# Substitutions in an antibody Fv against a Salinibacter PqqD family chaperone

The target was a PqqD family peptide modification chaperone from Salinibacter.

Target sequence: MDQIPKDTPLIAASSAISTDLEGEAVILDTDASEYYGLNEVGTRIWTLLEEPRTFEELVSALLEEYDVDRDQCEEDVSKLLRQMMEKDLLNVRPNAPKSDK

Starting Fv, with heavy (HC) and light (LC) chains each numbered sequentially: VH: QVQLLESGGKLVKPGGSLRLSCAASGFTFDGYRMIWIRQAPGKGLEWISYINPDEDDTIYADSLMGRFTISRDNAKNSLYLQMNSLRTEDTAVYYCARTTRSGSQLYPFNYAIEHWGQGTLVTVSS VL: DIVMTQSPLSLPVTPGEPASISCRSSQSVLLIEGLNLLEWYLQKPGQSPQLLIYLVSRRFSGVPDRFSGSGSGTDFTLKISRVEAEDAGVYYCMQSLQSPYTFGGGTKVEIK

In silico complex, binder last:
């Protein structure tokens, strides 16, 4: 139902700090005092989101790193990004000064 | 209701092998990290191994010296423990257990062992 | 390995009186700010263990509020404000920060 902004870069929220536990990320949302865990693929997506990334950039990176079908990858990434947004773990960044046009 | 039922415990001789099974029901088995824990008679609890929903993602207690293998069959809602080169100190009740860590990509963080089976007794004796 | 040391090993308690169980780890079980990977389990006579407390102080569903946990780093405490007969059993702390995950040796709570 909720659409992911596919053309707008997303970045991990500044209020979220994270650490590694056995290859999986654990996130503290310092504003909400909530703790979240990520599985292996979710951890990779979170790591990519340390820098602004569009939906396609995330999918492309995962397709290069994992042997998965594109349609399945897009579905899984979209689901995870929606969950992260619902928990306020992502910020939306407008297309930034990289393009002065 | 969540149910975990271990089976396969019996008397075996030292050096023998045994495979334990755990039948799971009442939850989406393939979404959860599963654990084996054992308890020698009259003794405390000892963690053995876990396996994540991805069947290749396993970790073992070093004390097992590579003798035990955890595995799962998500289609059959079953967890297994293959035990080889058994020793008398492996005599214990073996518990199948489920953690709170679900198979979701994002979950409320907690690794607690919230559901335990009834256990199956393995006796290793000559 | 992280060694978990519980005291006392045996704790006879009169019904209605408080009980306190200590758990100390050989190294910190803190993962990230405020998050210590420390749990408490109860094994009643003849039963499988059951979860009581996770993340130091959070009660598992259905656990009475007379149970409370506290501590950080290496020093943790489980308290029962007024012990009842059904609280008899062996209490174990456990760390899940570092494999192998390790339990304390147990504290046997007995009703006098």

All structures and binding effects were computed rather than measured, and may be mistaken.

## Mutant 1

The predicted interaction between the target and the variant carrying HC N52→K, HC P108→F, LC I32→S and LC G34→I suffered badly. LC I32 had covered target I17, S18, T19 and Y35, whereas the small serine held only T19. LC I34 picked up target I17, T19 and L28, and HC F108 reached target Y36, but hydrogen bonds from HC Y111 and LC E33 disappeared. The added bulk apparently did not compensate.

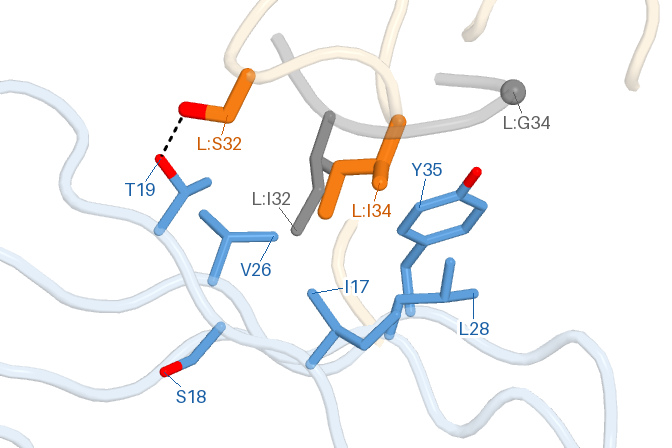
LC I32→S and LC G34→I near target I17, T19, L28 and Y35, with old side chains gray, new ones orange and target residues blue. Only one of the repeated predictions is pictured each time, with dashes for its possible hydrogen bonds; the text goes by what most predictions agree on, which may be fewer bonds.

## Mutant 2

HC Y50→N, HC R101→N, HC F109→Y and LC L35→F on the target: a large predicted impairment. The complex could not be modelled reliably, so the new contacts were unknown. In the reference, HC Y50 hydrogen-bonded to target E22 and HC R101 formed a salt bridge with target E24. Short, neutral asparagines may have served these acids poorly.

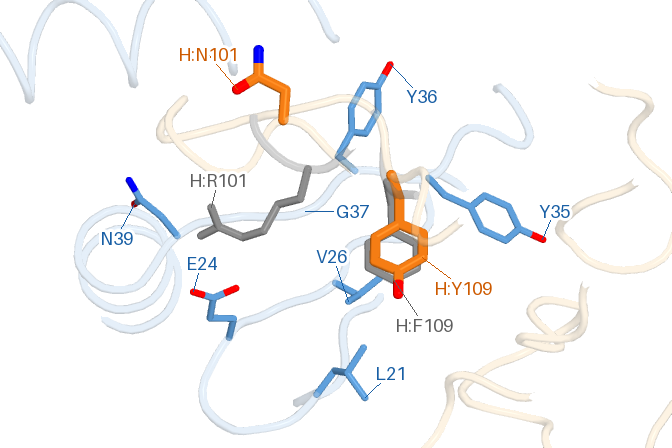
HC F109→Y and HC R101→N with target L21, E24, V26 and Y35.

## Mutant 3

With HC Y107→S, LC L31→V, LC E33→M and LC L35→K in place, the binder was predicted to fall far short of the reference. No dependable binding geometry emerged. Serine removed the ring that had lain against target G37 and L38, while lysine put a charge where leucine had met target Y35. Either could have weakened nonpolar contact.

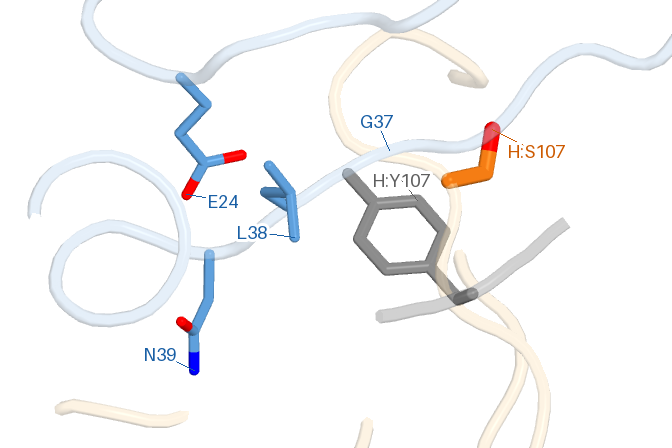
HC Y107→S, overlaid on the reference pose, beside target G37, L38 and N39.

## Mutant 4

With HC Y107→Q and HC F109→L in place, predicted binding fell. Both positions kept their main-chain hydrogen bonds, to target G37 and Y35 respectively. However, glutamine lost the tyrosine's packing against target G37 and L38, and leucine no longer reached target L21 or G37. This suggested that broad aromatic side chains added something that backbone pairing alone did not supply.

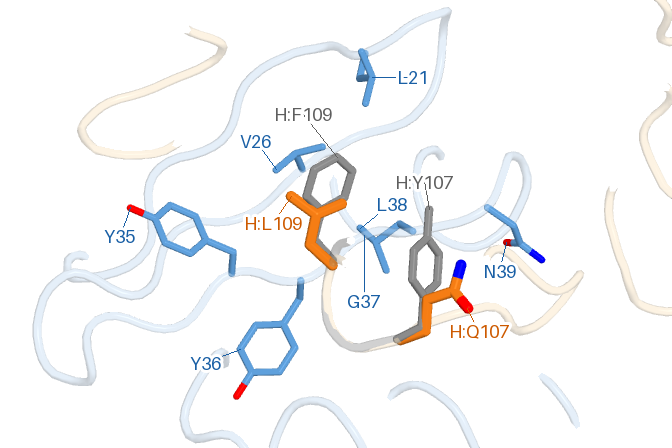
HC F109→L and HC Y107→Q with target L21, V26 and Y35 through L38.

## Mutant 5

Computed binding strength for the variant with HC Y111→W, LC L35→G, LC L97→P and LC Y101→F seemed far lower than for the reference. Replacing the tyrosines removed hydroxyls suited to carboxylates: HC position 111 lost its hydrogen bond to target E24, and LC position 101 lost its hold on target E22. LC G35, lacking a side chain, only grazed target Y35. These losses plausibly added up.

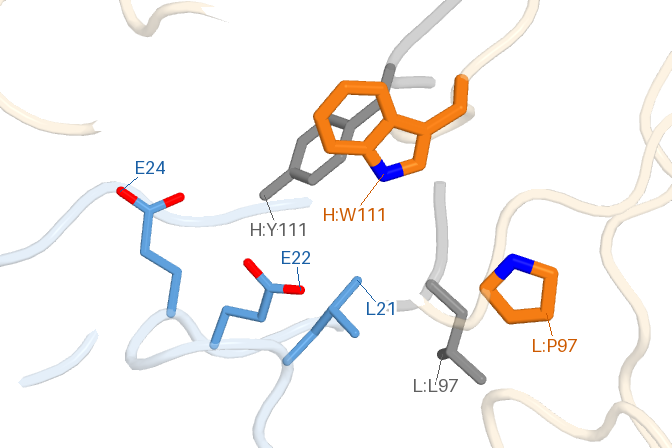
HC Y111→W and LC L97→P near target L21, E22 and E24.

## Mutant 6

If HC I59→N, HC Q105→L, HC P108→L and LC E33→L went ahead, the reference was expected to remain the better binder. HC L105 kept the backbone bond to target N39 and extended to V41 and D76, and the other new leucines also found contacts. Meanwhile, HC L106 slipped from target M84 and L89 toward K87. Poorer seating in that hydrophobic patch may have outweighed the gains.

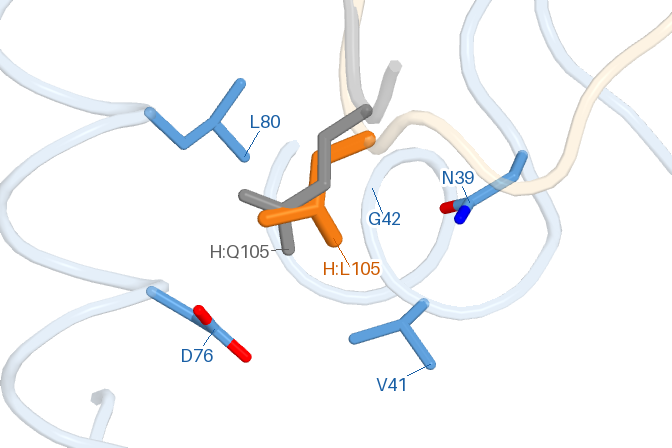
HC Q105→L among target N39, V41, D76 and L80.

## Mutant 7

The modelled interaction with the target suffered greatly under HC Y107→I, HC F109→L, LC I32→T and LC G34→S. As in mutant 4, removing the HC rings preserved their backbone bonds but reduced their packing. LC T32 retained only target T19, and HC Q105 let go of target N39 and L80. The smaller side chains appeared to cover the target's strands less fully.

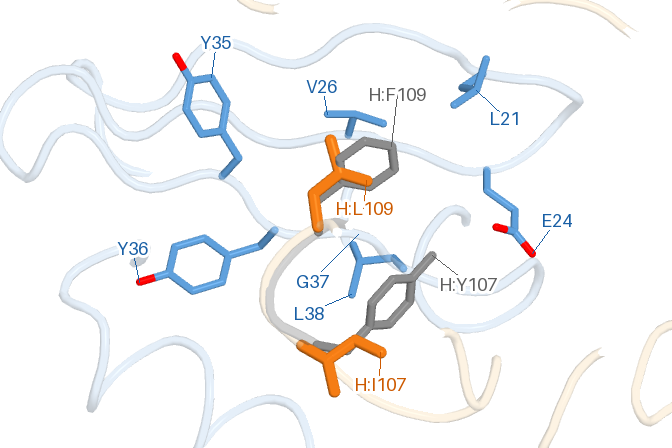
HC F109→L and HC Y107→I beside target L21, V26, Y35 and G37.

## Mutant 8

HC N52→I, HC F109→R, LC R58→I and LC L97→V amounted to a severe impairment in the prediction. The binder's placement was uncertain. Of the replaced residues, only HC F109 had made substantial contact, so putting a charge among target L21, V26 and Y35 was a likely cause, though it was not tested alone.

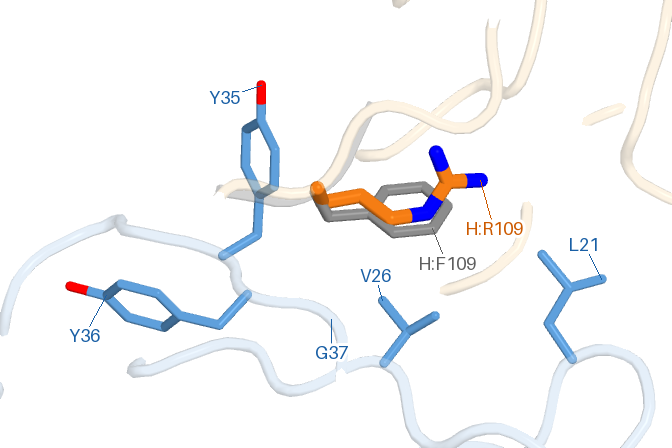
HC F109→R with target L21, V26, Y35, Y36 and G37.

## Mutant 9

With HC Q105→P and LC R58→N in place, the binder was predicted to outperform the reference. Proline preserved the backbone bond to target N39 and the contacts with N39 and L80, while the HC G103 backbone gained a hydrogen bond to target N39. Its ring may have steadied CDR-H3 in a suitable shape. LC N58 gave up a faint contact with target Y35, and its contribution could not be separated. Both substitutions were carried into the new reference.

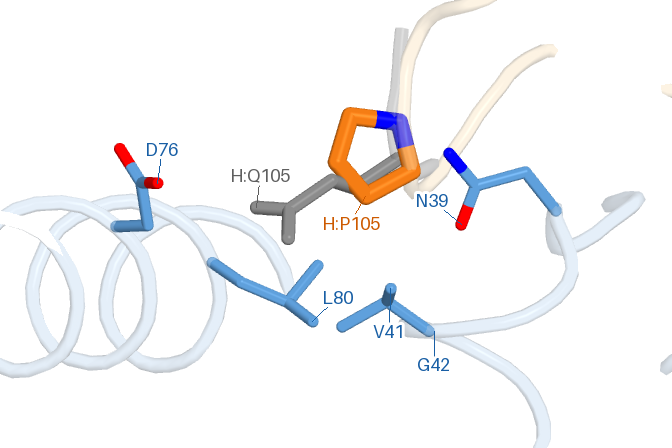
HC Q105→P near target N39, V41 and L80.

## Mutant 10

With HC F109→W and LC E33→R in place, computed binding dropped sharply. Tryptophan reached the same target residues as phenylalanine, but arginine lost the glutamate's contact with target L28 and its backbone hydrogen bond to Y35, meeting I17 instead. LC I32 and LC L37 also parted from target Y35 and L21, respectively. The larger ring or the charge reversal may have displaced CDR-L1.

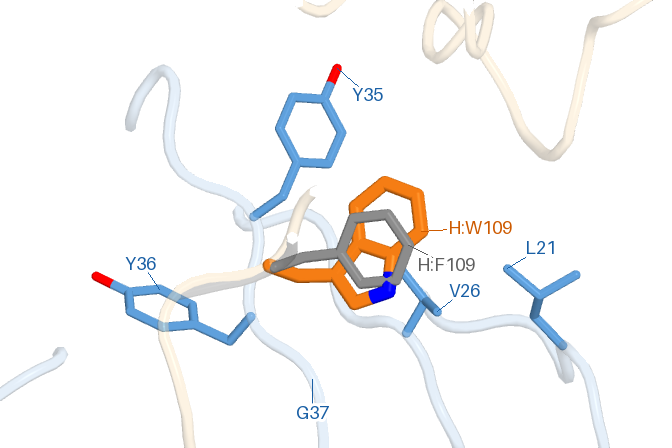
HC F109→W among target L21, V26, Y35 and Y36.

## Mutant 11

Predicted binding strength for the variant with HC R33→Y, HC D57→R, HC L106→I and HC E114→D seemed higher than for the reference. HC Y33 gained a hydrogen bond to target E24, and HC R57 replaced a negative charge with a positive one near target E22 and E24, plausibly suiting that acidic patch. HC I106 kept target Y36, L38 and Q83 while trading M84 and L89 for L80 and K87. HC D114 made no lasting contact. No substitution could be credited alone, and all four entered the reference.

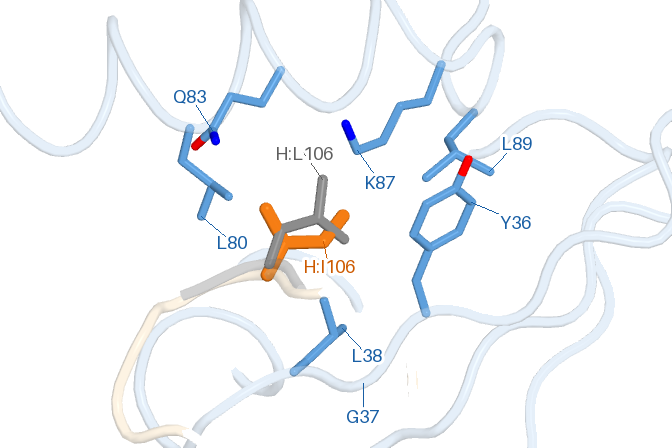
HC L106→I with target Y36, L38, L80, Q83, K87 and L89.

## Mutant 12

If HC Y33→A, HC S104→T, LC L31→A and LC E33→S were adopted, the reference was expected to be the better binder by far. The mutant had no trustworthy modelled orientation. Alanine could not reproduce the hydrogen bond from HC Y33 to target E24, and was probably too short to replace LC L31 against target T19, L21 and V26.

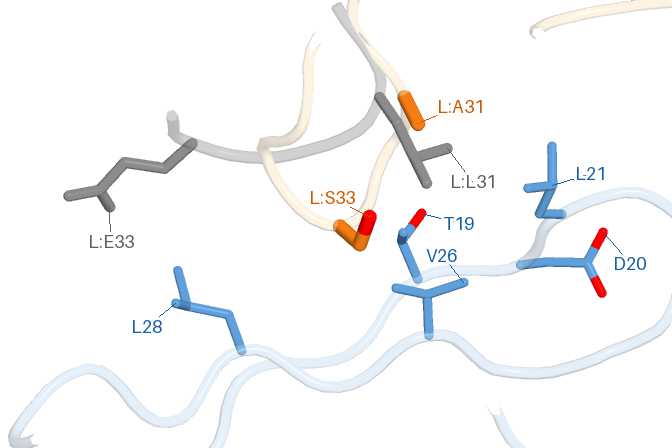
LC L31→A and LC E33→S, overlaid on the reference pose, near target T19, L21, V26 and L28.

## Mutant 13

The predicted interaction between the target and the variant with HC Y33→D, HC F109→N, LC L35→A and LC Y101→H suffered heavily. The structure was too uncertain to assign contacts. Judging from the reference, HC D33 risked repulsion from target E24, while HC N109 and LC A35 withdrew nonpolar surface from around target Y35.

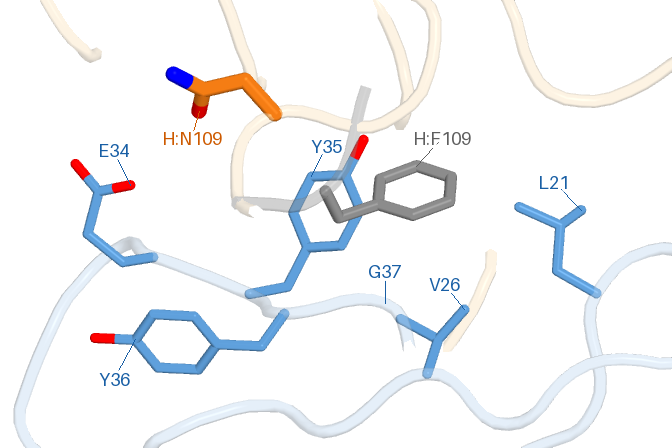
HC F109→N beside target L21, V26, Y35 and Y36.

## Mutant 14

HC Y33→F, HC P105→R, HC Y107→V and LC Y101→F on the target: a major computed impairment. No reliable complex was obtained. The phenylalanines lacked the hydroxyls for bonding to target E24 and E22, and the other substitutions removed the proline and aromatic ring beside target G37 through N39. Any of these could have contributed.

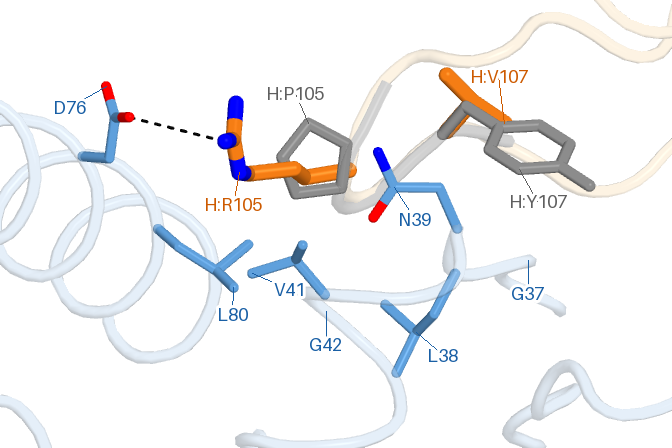
HC P105→R and HC Y107→V with target G37, L38, N39 and L80.

## Mutant 15

With HC T99→S, HC S104→L, HC Y111→R and LC L97→V in place, the binder outperformed the reference in the prediction. HC Y111 had no longer held the target steadily in that reference, whereas arginine lay against target L21 and formed a salt bridge with E22. Its aliphatic stem and charged tip plausibly suited this pair. HC L104 lost a backbone bond to target N39 and LC S99 lost its bond to target E22, while the other substituted positions changed little. All four substitutions were carried forward.

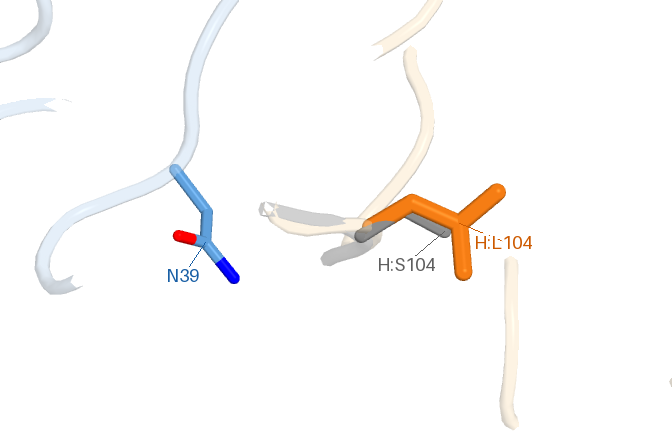
HC S104→L beside target N39.

## Mutant 16

With HC P105→L, HC I106→L, HC P108→R and LC V97→L in place, modelled binding declined. HC L105 and HC L106 remained well packed, and HC R108 formed a salt bridge with target E34, although it also approached the positive target K87. The contacts did not clearly explain the result. That repulsion, or a looser loop after removal of both prolines, may have mattered.

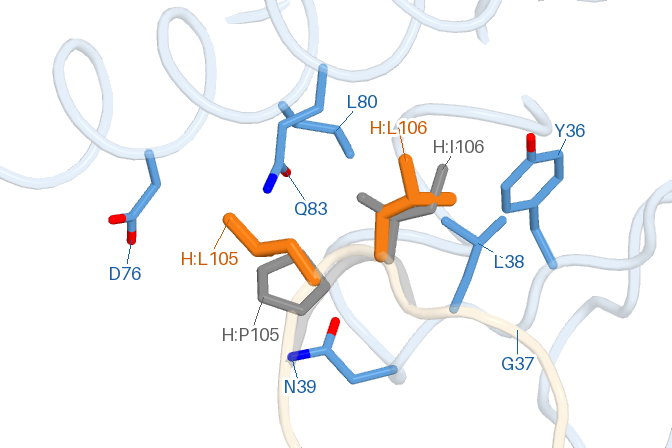
HC I106→L and HC P105→L near target Y36, L38, N39, L80 and Q83.

## Mutant 17

Expected binding strength for the variant with HC I106→Y, HC R111→W, LC I32→V and LC L35→W seemed much lower than for the reference. Its position on the target remained unresolved. HC W111 could not form the salt bridge with target E22, and the bulkier HC Y106 and LC W35 may have crowded sites previously filled by aliphatic side chains.

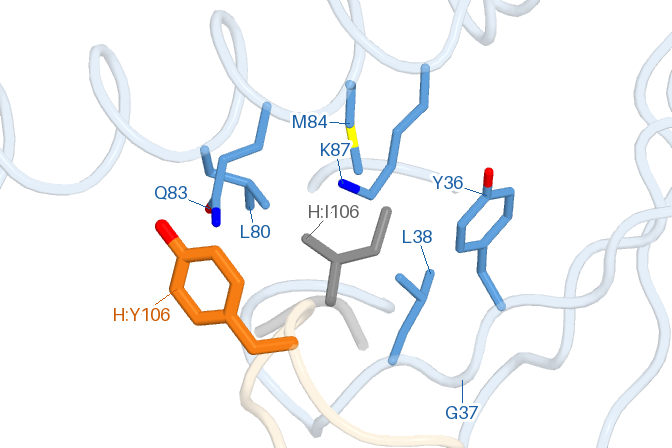
HC I106→Y, overlaid on the reference pose, among target Y36, L38, L80, Q83 and K87.

## The resulting design

Mutant 15 was the best design overall and was predicted to bind far better than the starting Fv. It carried HC R33→Y, D57→R, T99→S, S104→L, Q105→P, L106→I, Y111→R and E114→D, with LC R58→N and L97→V.

Final sequence: VH: QVQLLESGGKLVKPGGSLRLSCAASGFTFDGYYMIWIRQAPGKGLEWISYINPDEDRTIYADSLMGRFTISRDNAKNSLYLQMNSLRTEDTAVYYCARSTRSGLPIYPFNRAIDHWGQGTLVTVSS VL: DIVMTQSPLSLPVTPGEPASISCRSSQSVLLIEGLNLLEWYLQKPGQSPQLLIYLVSNRFSGVPDRFSGSGSGTDFTLKISRVEAEDAGVYYCMQSVQSPYTFGGGTKVEIK

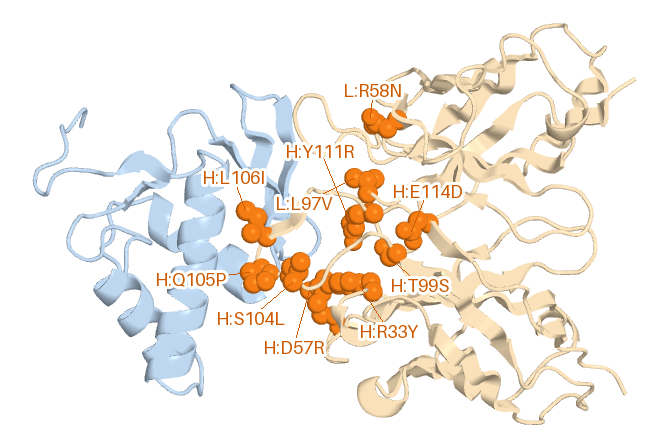
The whole final complex, with the target pale blue, the binder pale orange and side chains that differ from the start as orange spheres.

## What the predictions favored

Substitutions always came in groups, so preferences at single positions were inferences. The predictions favored a CDR-H3 whose backbone paired with target Y35, G37 and N39. The preferred side chains were proline at HC 105, an aliphatic residue at HC 106 between the target's strand and helix, tyrosine at HC 107, and phenylalanine at HC 109 against target L21 and V26.

Around target E22 and E24, they favored positive charges and hydrogen-bond donors: arginines at HC 57, 101 and 111, and tyrosines at HC 33, HC 50 and LC 101. Across target I17, T19, L21, V26 and Y35, they favored the medium-sized hydrophobic residues LC L31, I32 and L35, with LC E33 retained beside them.

The changes to avoid were those that recurred in designs with weaker predicted binding: replacing HC Y107 or F109, shrinking the hydrophobic CDR-L1 residues, putting an aromatic ring at LC 35, adding bulk at HC 108, placing tryptophan at HC 111, and removing hydroxyls that faced the acidic patch. Extra hydrophobic contact did not by itself improve predicted binding.